# Redesigning a minibinder for a Siphonobacter response regulatory domain-containing protein

Target, the Siphonobacter response regulatory domain-containing protein: MFNCLLLHRSYLTNTLLEHYIRRTGCLDLTWTGSYSSEAVQEIRSGKYDLVFVSLPEPHSLLPEPLVTTLRHCKSLILSSLYPEHLYAHYQLERLHFLTEPFPAQQFQQAIEKYIALAESGY

Starting minibinder: RRRRRREEIERLFIELLRRFAERASRYIRAYVEENDEELPEEVLEYIDRQLASLYQIRREFQEELEEEQ

In silico complex, binder last:
Amino acid sequence: MFNCLLLHRSYLTNTLLEHYIRRTGCLDLTWTGSYSSEAVQEIRSGKYDLVFVSLPEPHSLLPEPLVTTLRHCKSLILSSLYPEHLYAHYQLERLHFLTEPFPAQQFQQAIEKYIALAESGY
Amino acid sequence: RRRRRREEIERLFIELLRRFAERASRYIRAYVEENDEELPEEVLEYIDRQLASLYQIRREFQEELEEEQ
Repeated sequence: MFNCLLLHRSYLTNTLLEHYIRRTGCLDLTWTGSYSSEAVQEIRSGKYDLVFVSLPEPHSLLPEPLVTTLRHCKSLILSSLYPEHLYAHYQLERLHFLTEPFPAQQFQQAIEKYIALAESGY
Repeated sequence: RRRRRREEIERLFIELLRRFAERASRYIRAYVEENDEELPEEVLEYIDRQLASLYQIRREFQEELEEEQ
């Protein structure tokens, strides 16, 4: 069972992602929230295996402490309603990028990358 | 040009996804507000199937462009 953290701005994305996570049987969504100092503390705690971030509109900036924290995440999955290149300035190293909204199949592809890494001992 | 057509298809697909997201969000909000409950699993699976269809249609259009050119 892998612990997941989700940062979101959209009820639809959060609702779908929770549904997809429940269906996996191997992922557990144990914390959800906004782009806050509490989120930074949670991510830094080391309790989470996989971090999902639903990105804001490109001109709506993420807080710098959060961006710095996300740059150190080992297993980061990003999603957005907007093309990924609009977020290149954050310089985040992600496992997968998902266009929102996404069906279960696209979610599963992202998770398969993470599971492969976890099974190889990374 | 093929490159220009592919870019237009992608832009159209993203716009269709955005419109889907807006419509689905309004439905979900209304449901939760009226029933004070989470969406039934059946509704979430229906939304998922509709999204899968949009992605499949996009894939088919991209494959057709590659075959024509």

None of these binders was made or assayed, so every structure and outcome is a prediction.

## 1. A21D + I28L

A21D + I28L ranked higher than the starting design and became the current lead. In the binder's first helix, Ala21 had touched only the target's Pro101. Asp21 kept that contact, reached Leu12 and Leu81, and hydrogen-bonded to Ser10, whose hydroxyl suits a carboxylate. Binder Leu28 lay against target Tyr11 as isoleucine had, so Asp21 seemed the likelier contributor, though neither replacement was tried alone.

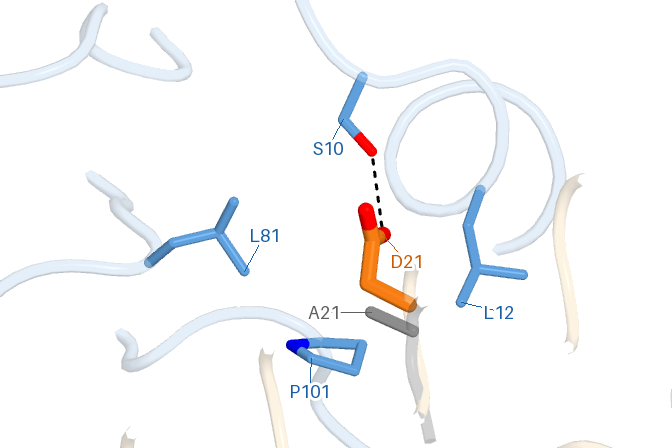
A21D beside target Ser10, Leu12, Leu81 and Pro101, with the old side chain gray, the new one orange and target residues blue. These views use one predicted model apiece and draw its polar contacts as dashes; the discussion ignores those that don't recur across predictions.

## 2. R1G + I47V

R1G + I47V scored above the current lead and took its place. The binder's first residue had no lasting target contact in either form. In the second helix, Ile47 had rested against target Leu16, while the smaller valine only grazed Leu12 and Leu16. The contacts did not explain the gain.

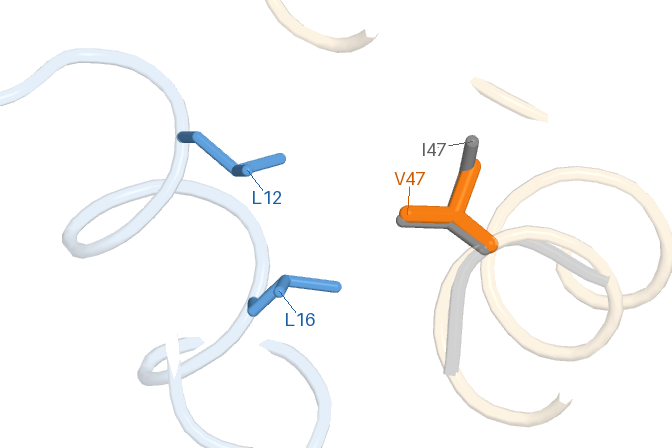
I47V with target Leu12 and Leu16.

## 3. L17I + F20R

L17I + F20R ranked far lower, and no reliable bound arrangement emerged. Binder Leu17 had contacted target Pro101, and Phe20 had covered Leu12. Placing a charge against that nonpolar leucine may have been costly, as may the branching of isoleucine near the helix backbone.

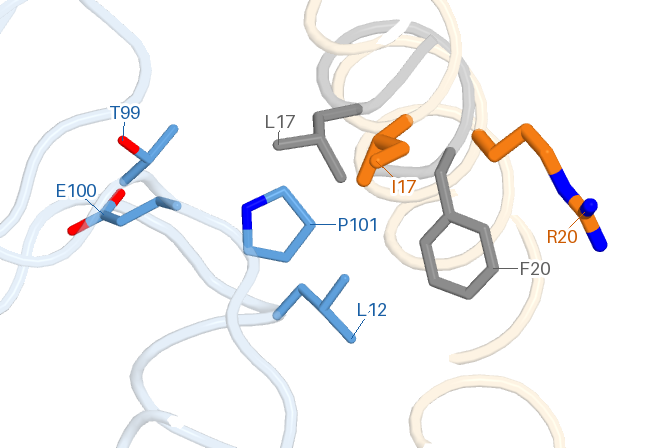
L17I + F20R laid onto the earlier pose, with target Leu12, Thr99, Glu100 and Pro101.

## 4. D21S + D48A + Y55V

D21S + D48A + Y55V was predicted to destabilize the complex greatly. Besides Asp21's bond to target Ser10, the binder lost Asp48's hydrogen bonds to Tyr20 and the Ala104 backbone, and Tyr55's to the backbone of Thr99 and Pro101. None of the smaller side chains held a steady contact, and the binder docked differently, suggesting that anchoring points had been removed.

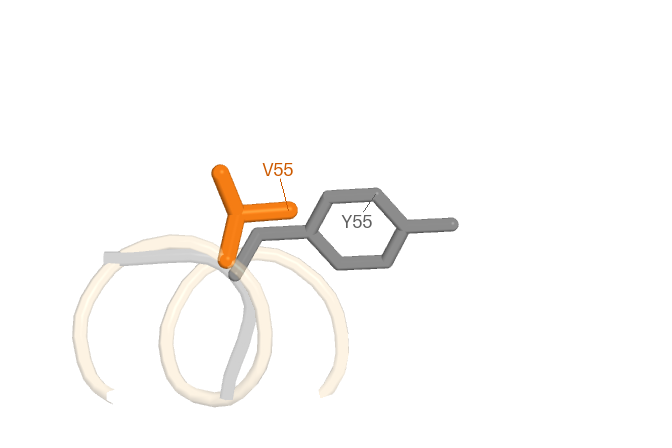
Y55V with the old binder laid onto the new pose, where no target residue is near enough to draw.

## 5. D48M + L51F

D48M + L51F scored far below the current lead. Binder Met48 lay against target His19 and Tyr20 but did not reproduce aspartate's hydrogen bonds. Leu51 had nestled against target Pro101, Phe102 and Pro103; phenylalanine kept only Pro101 and met Leu16 instead. Lost polar bonds and an oversized ring were both plausible causes.

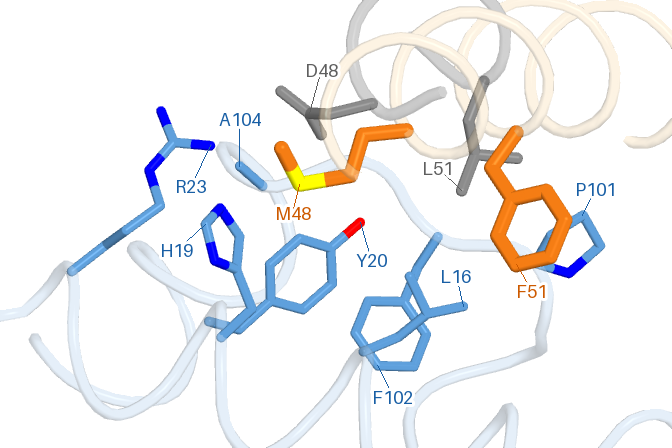
L51F and D48M among target Leu16, His19, Tyr20, Arg23, Pro101, Phe102 and Ala104.

## 6. D21A + L51I

D21A + L51I was expected to reduce affinity. Returning binder position 21 to alanine gave up the bond to target Ser10 and the contacts with Leu12 and Leu81. Binder Ile51 kept leucine's partners, which pointed toward the missing aspartate, although isoleucine's shape could also have mattered.

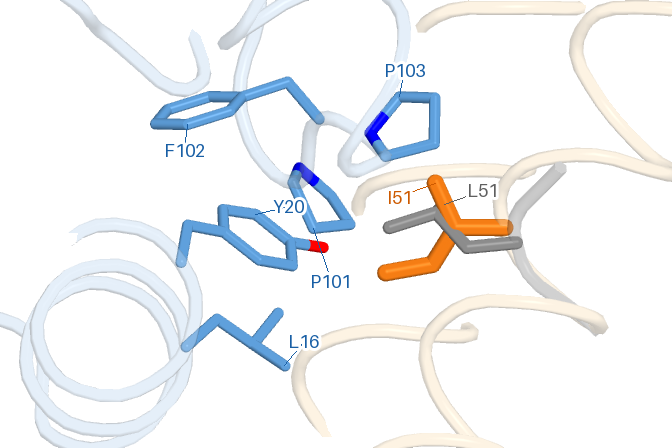
L51I with target Leu16, Tyr20, Pro101, Phe102 and Pro103.

## 7. R18Y + D48W

R18Y + D48W ranked far lower and could not be placed on the target with confidence. Binder Arg18 had leaned on target Tyr82, while Asp48 had bridged Tyr20 and the Ala104 backbone. A bulky indole probably could not fill that compact hydrogen-bonding role; the effect of Tyr18 remained unclear.

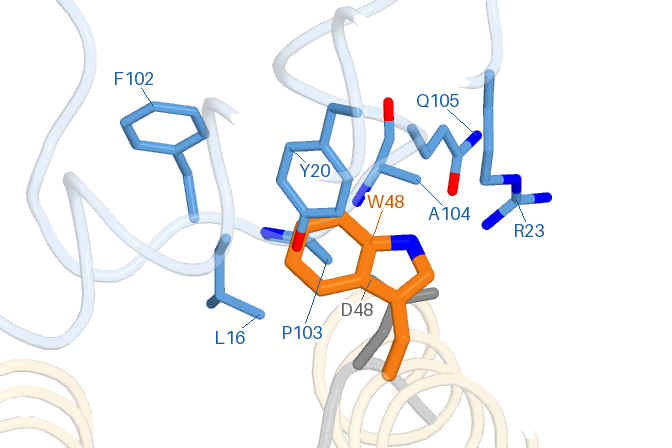
D48W laid onto the earlier pose, near target Leu16, Tyr20, Arg23 and Phe102 through Gln105.

## 8. L17R + E45D + R58H

L17R + E45D + R58H was predicted to stabilize the complex and became the current lead. Where binder Leu17 had met only target Pro101, arginine stretched along Thr99, Glu100 and Pro101 and hydrogen-bonded to the backbone of Leu81 and Glu100. Its long chain and guanidinium tip suit exposed loop carbonyls.

Binder Glu45 had merely brushed target His19 and Arg23, whereas the shorter Asp45 hydrogen-bonded to the histidine and formed a salt bridge with the arginine. Binder position 58 had no stable contact before or after. Arg17, Asp45 or both could have accounted for the gain.

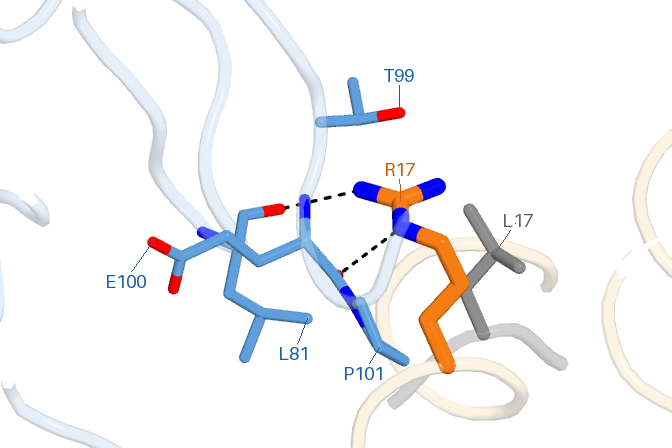
L17R with target Leu81, Thr99, Glu100 and Pro101.

## 9. D21S + Y55V

With D21S + Y55V, the candidate fell far below the current lead and adopted another pose. Neither new side chain engaged the target steadily. Valine has neither the hydroxyl with which binder Tyr55 bonded to target Thr99 and Pro101, nor the ring that lay along Phe102, Pro103 and Gln106. Retaining binder Asp48 was not enough to offset this pair.

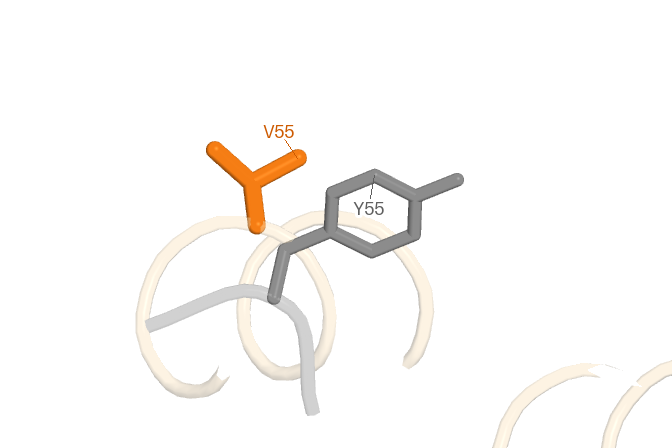
Y55V with the old binder overlaid on the new pose and no target residue within drawing range.

## 10. L28V + D45T

L28V + D45T was expected to reduce affinity sharply. Binder Val28 touched target Thr15 instead of Tyr11, and the neutral Thr45 lost the links to His19 and Arg23. Binder Ser25 gained a hydrogen bond to the target's Leu12 backbone, which apparently did not compensate.

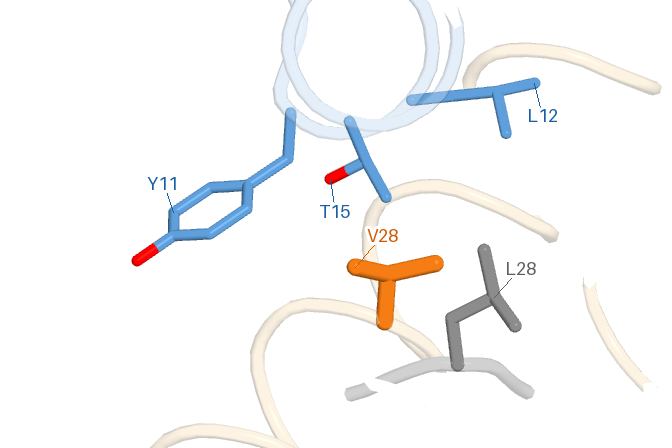
L28V with target Tyr11, Leu12 and Thr15.

## 11. L28T + R29T

L28T + R29T ranked lower than the current lead. Binder Leu28 and Arg29 had both rested against target Tyr11, and the threonines hardly reached it. Binder Asp21 also lost its bond to Ser10. Longer side chains may have been needed to cover the ring and steady the first helix.

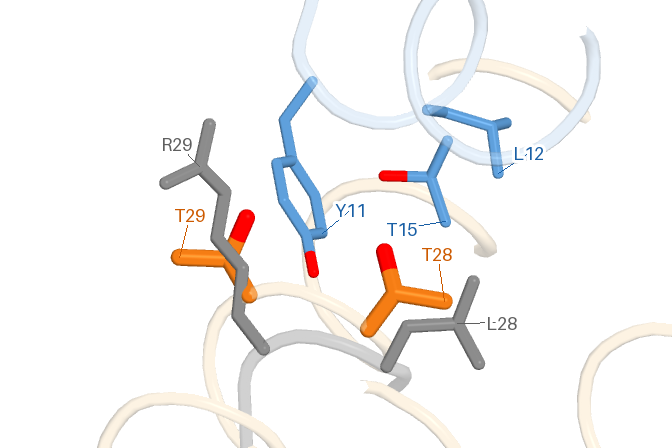
L28T + R29T with target Tyr11, Leu12 and Thr15.

## 12. D48I + L51M

D48I + L51M scored far below the current lead. Binder Met51 kept leucine's partners and added target Leu16, but Ile48 traded aspartate's hydrogen bonds for a nonpolar contact with that same residue. Binder Asp21 also sat close to the like-charged target Glu100. Added hydrophobic contact seemed a poor substitute for Asp48's bonds.

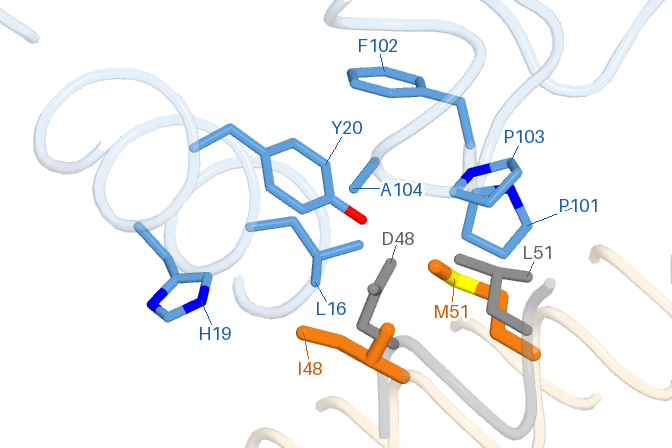
L51M and D48I with target Leu16, His19, Tyr20 and Pro101 through Ala104.

## 13. F20M + D45T

F20M + D45T was predicted to be strongly destabilizing. Binder Met20 only skimmed target Leu12, which phenylalanine had covered, and Thr45 again failed to hold His19 or Arg23. Binder Asp21 gained a salt bridge to target Arg9 but left Leu12. Both candidates carrying D45T fared much worse, consistent with a need for the carboxylate.

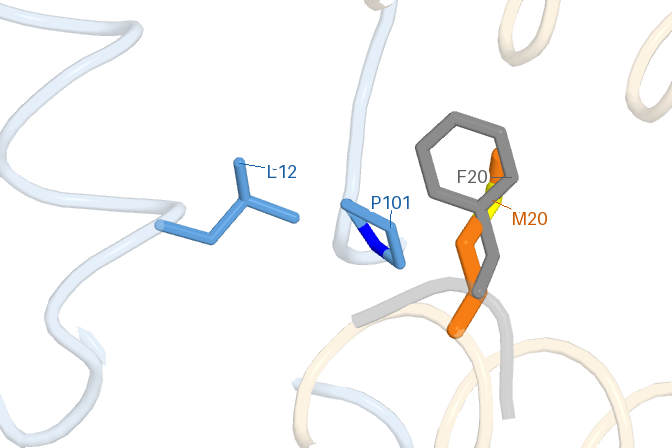
F20M with target Leu12 and Pro101.

## 14. D21T + L28N + R59T

D21T + L28N + R59T ranked far lower. Binder Thr21 kept target Leu12 but lost Ser10 and Pro101. Asn28 stayed against target Tyr11 and hydrogen-bonded to Thr15, while Thr59 lost arginine's faint contact with Gln105 and Gln106. As with serine and alanine, a neutral residue at binder position 21 missed the Ser10 bond, which may have contributed.

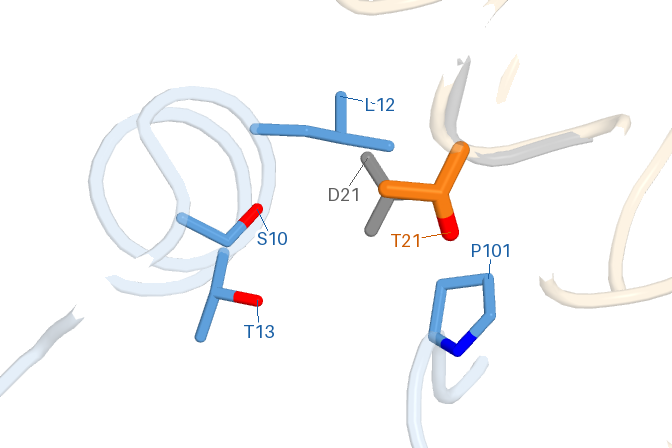
D21T with target Ser10, Leu12, Thr13 and Pro101.

## 15. D48A + Y55V

For D48A + Y55V, a large reduction in affinity was expected. Both binder positions let go of the target, the pose shifted, and binder Arg17 lost its bonds to the Leu81 and Glu100 backbone. Every candidate containing Y55V had moved, suggesting that Tyr55 helped fix the orientation, though it was never replaced alone.

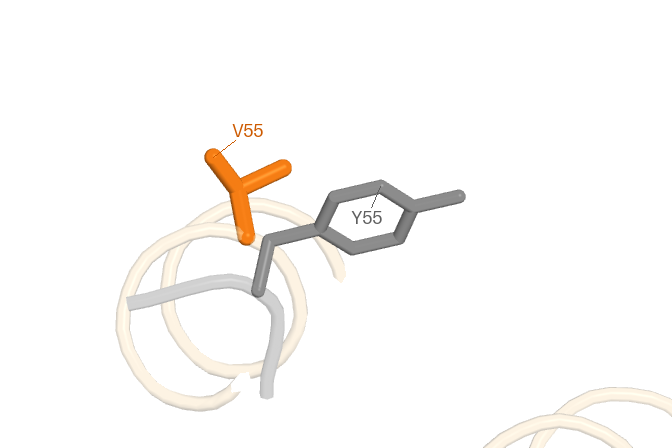
Y55V with the old binder laid onto the new pose and no target residue close enough to show.

## 16. L51F + R59Q

L51F + R59Q scored far below the current lead. Binder Phe51 reached target Leu12 and Leu16 and kept Pro101 and Pro103, but again lost Phe102. Binder Gln59 gave up only marginal contacts. Since Asp48 was retained this time, the result strengthened the inference that phenylalanine fitted poorly at position 51.

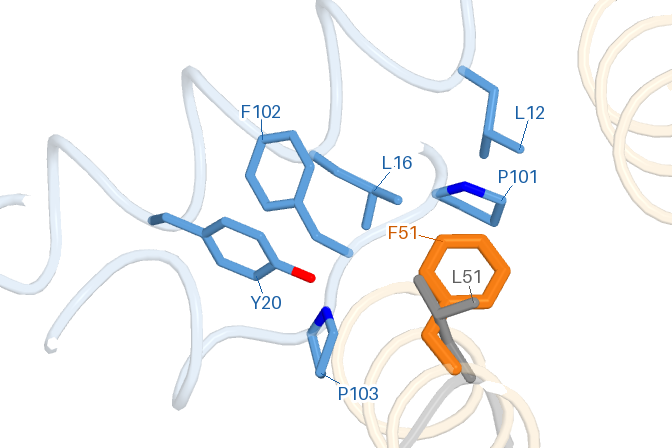
L51F with target Leu12, Leu16, Tyr20, Pro101, Phe102 and Pro103.

## What this target wants from a binder

Candidate 8 was the best overall and ranked far higher than the start, with a confidently predicted interface. It carried R1G + L17R + A21D + I28L + E45D + I47V + R58H.

Final minibinder: GRRRRREEIERLFIELRRRFDERASRYLRAYVEENDEELPEEVLDYVDRQLASLYQIHREFQEELEEEQ

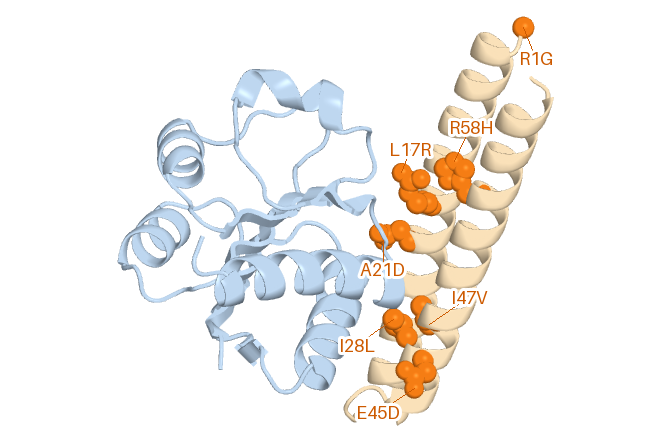
The final complex, with the target pale blue, the binder pale orange and side chains that differ from the start as orange spheres.

On the binder's first helix, the predictions favor Arg17 reaching the target backbone at Leu81 and Glu100, and Asp21 bonding to Ser10. Around them, they favor substantial side chains for packing: Phe20 over target Leu12, Leu28 and Arg29 against Tyr11, and Ile14 along Leu81 to Pro83.

On the second helix, they favor short carboxylates, with Asp45 facing target His19 and Arg23, and Asp48 joining Tyr20 to the Ala104 backbone. The target loop from Thr99 to Pro103 appears best served by a medium aliphatic residue, Leu51, and by the ring and hydroxyl of Tyr55.

The predictions argue against neutral replacements for these aspartates, an aromatic ring at binder position 51, and smaller side chains at 20, 28 or 55. Because replacements always came in combination, each single-position preference remains an inference.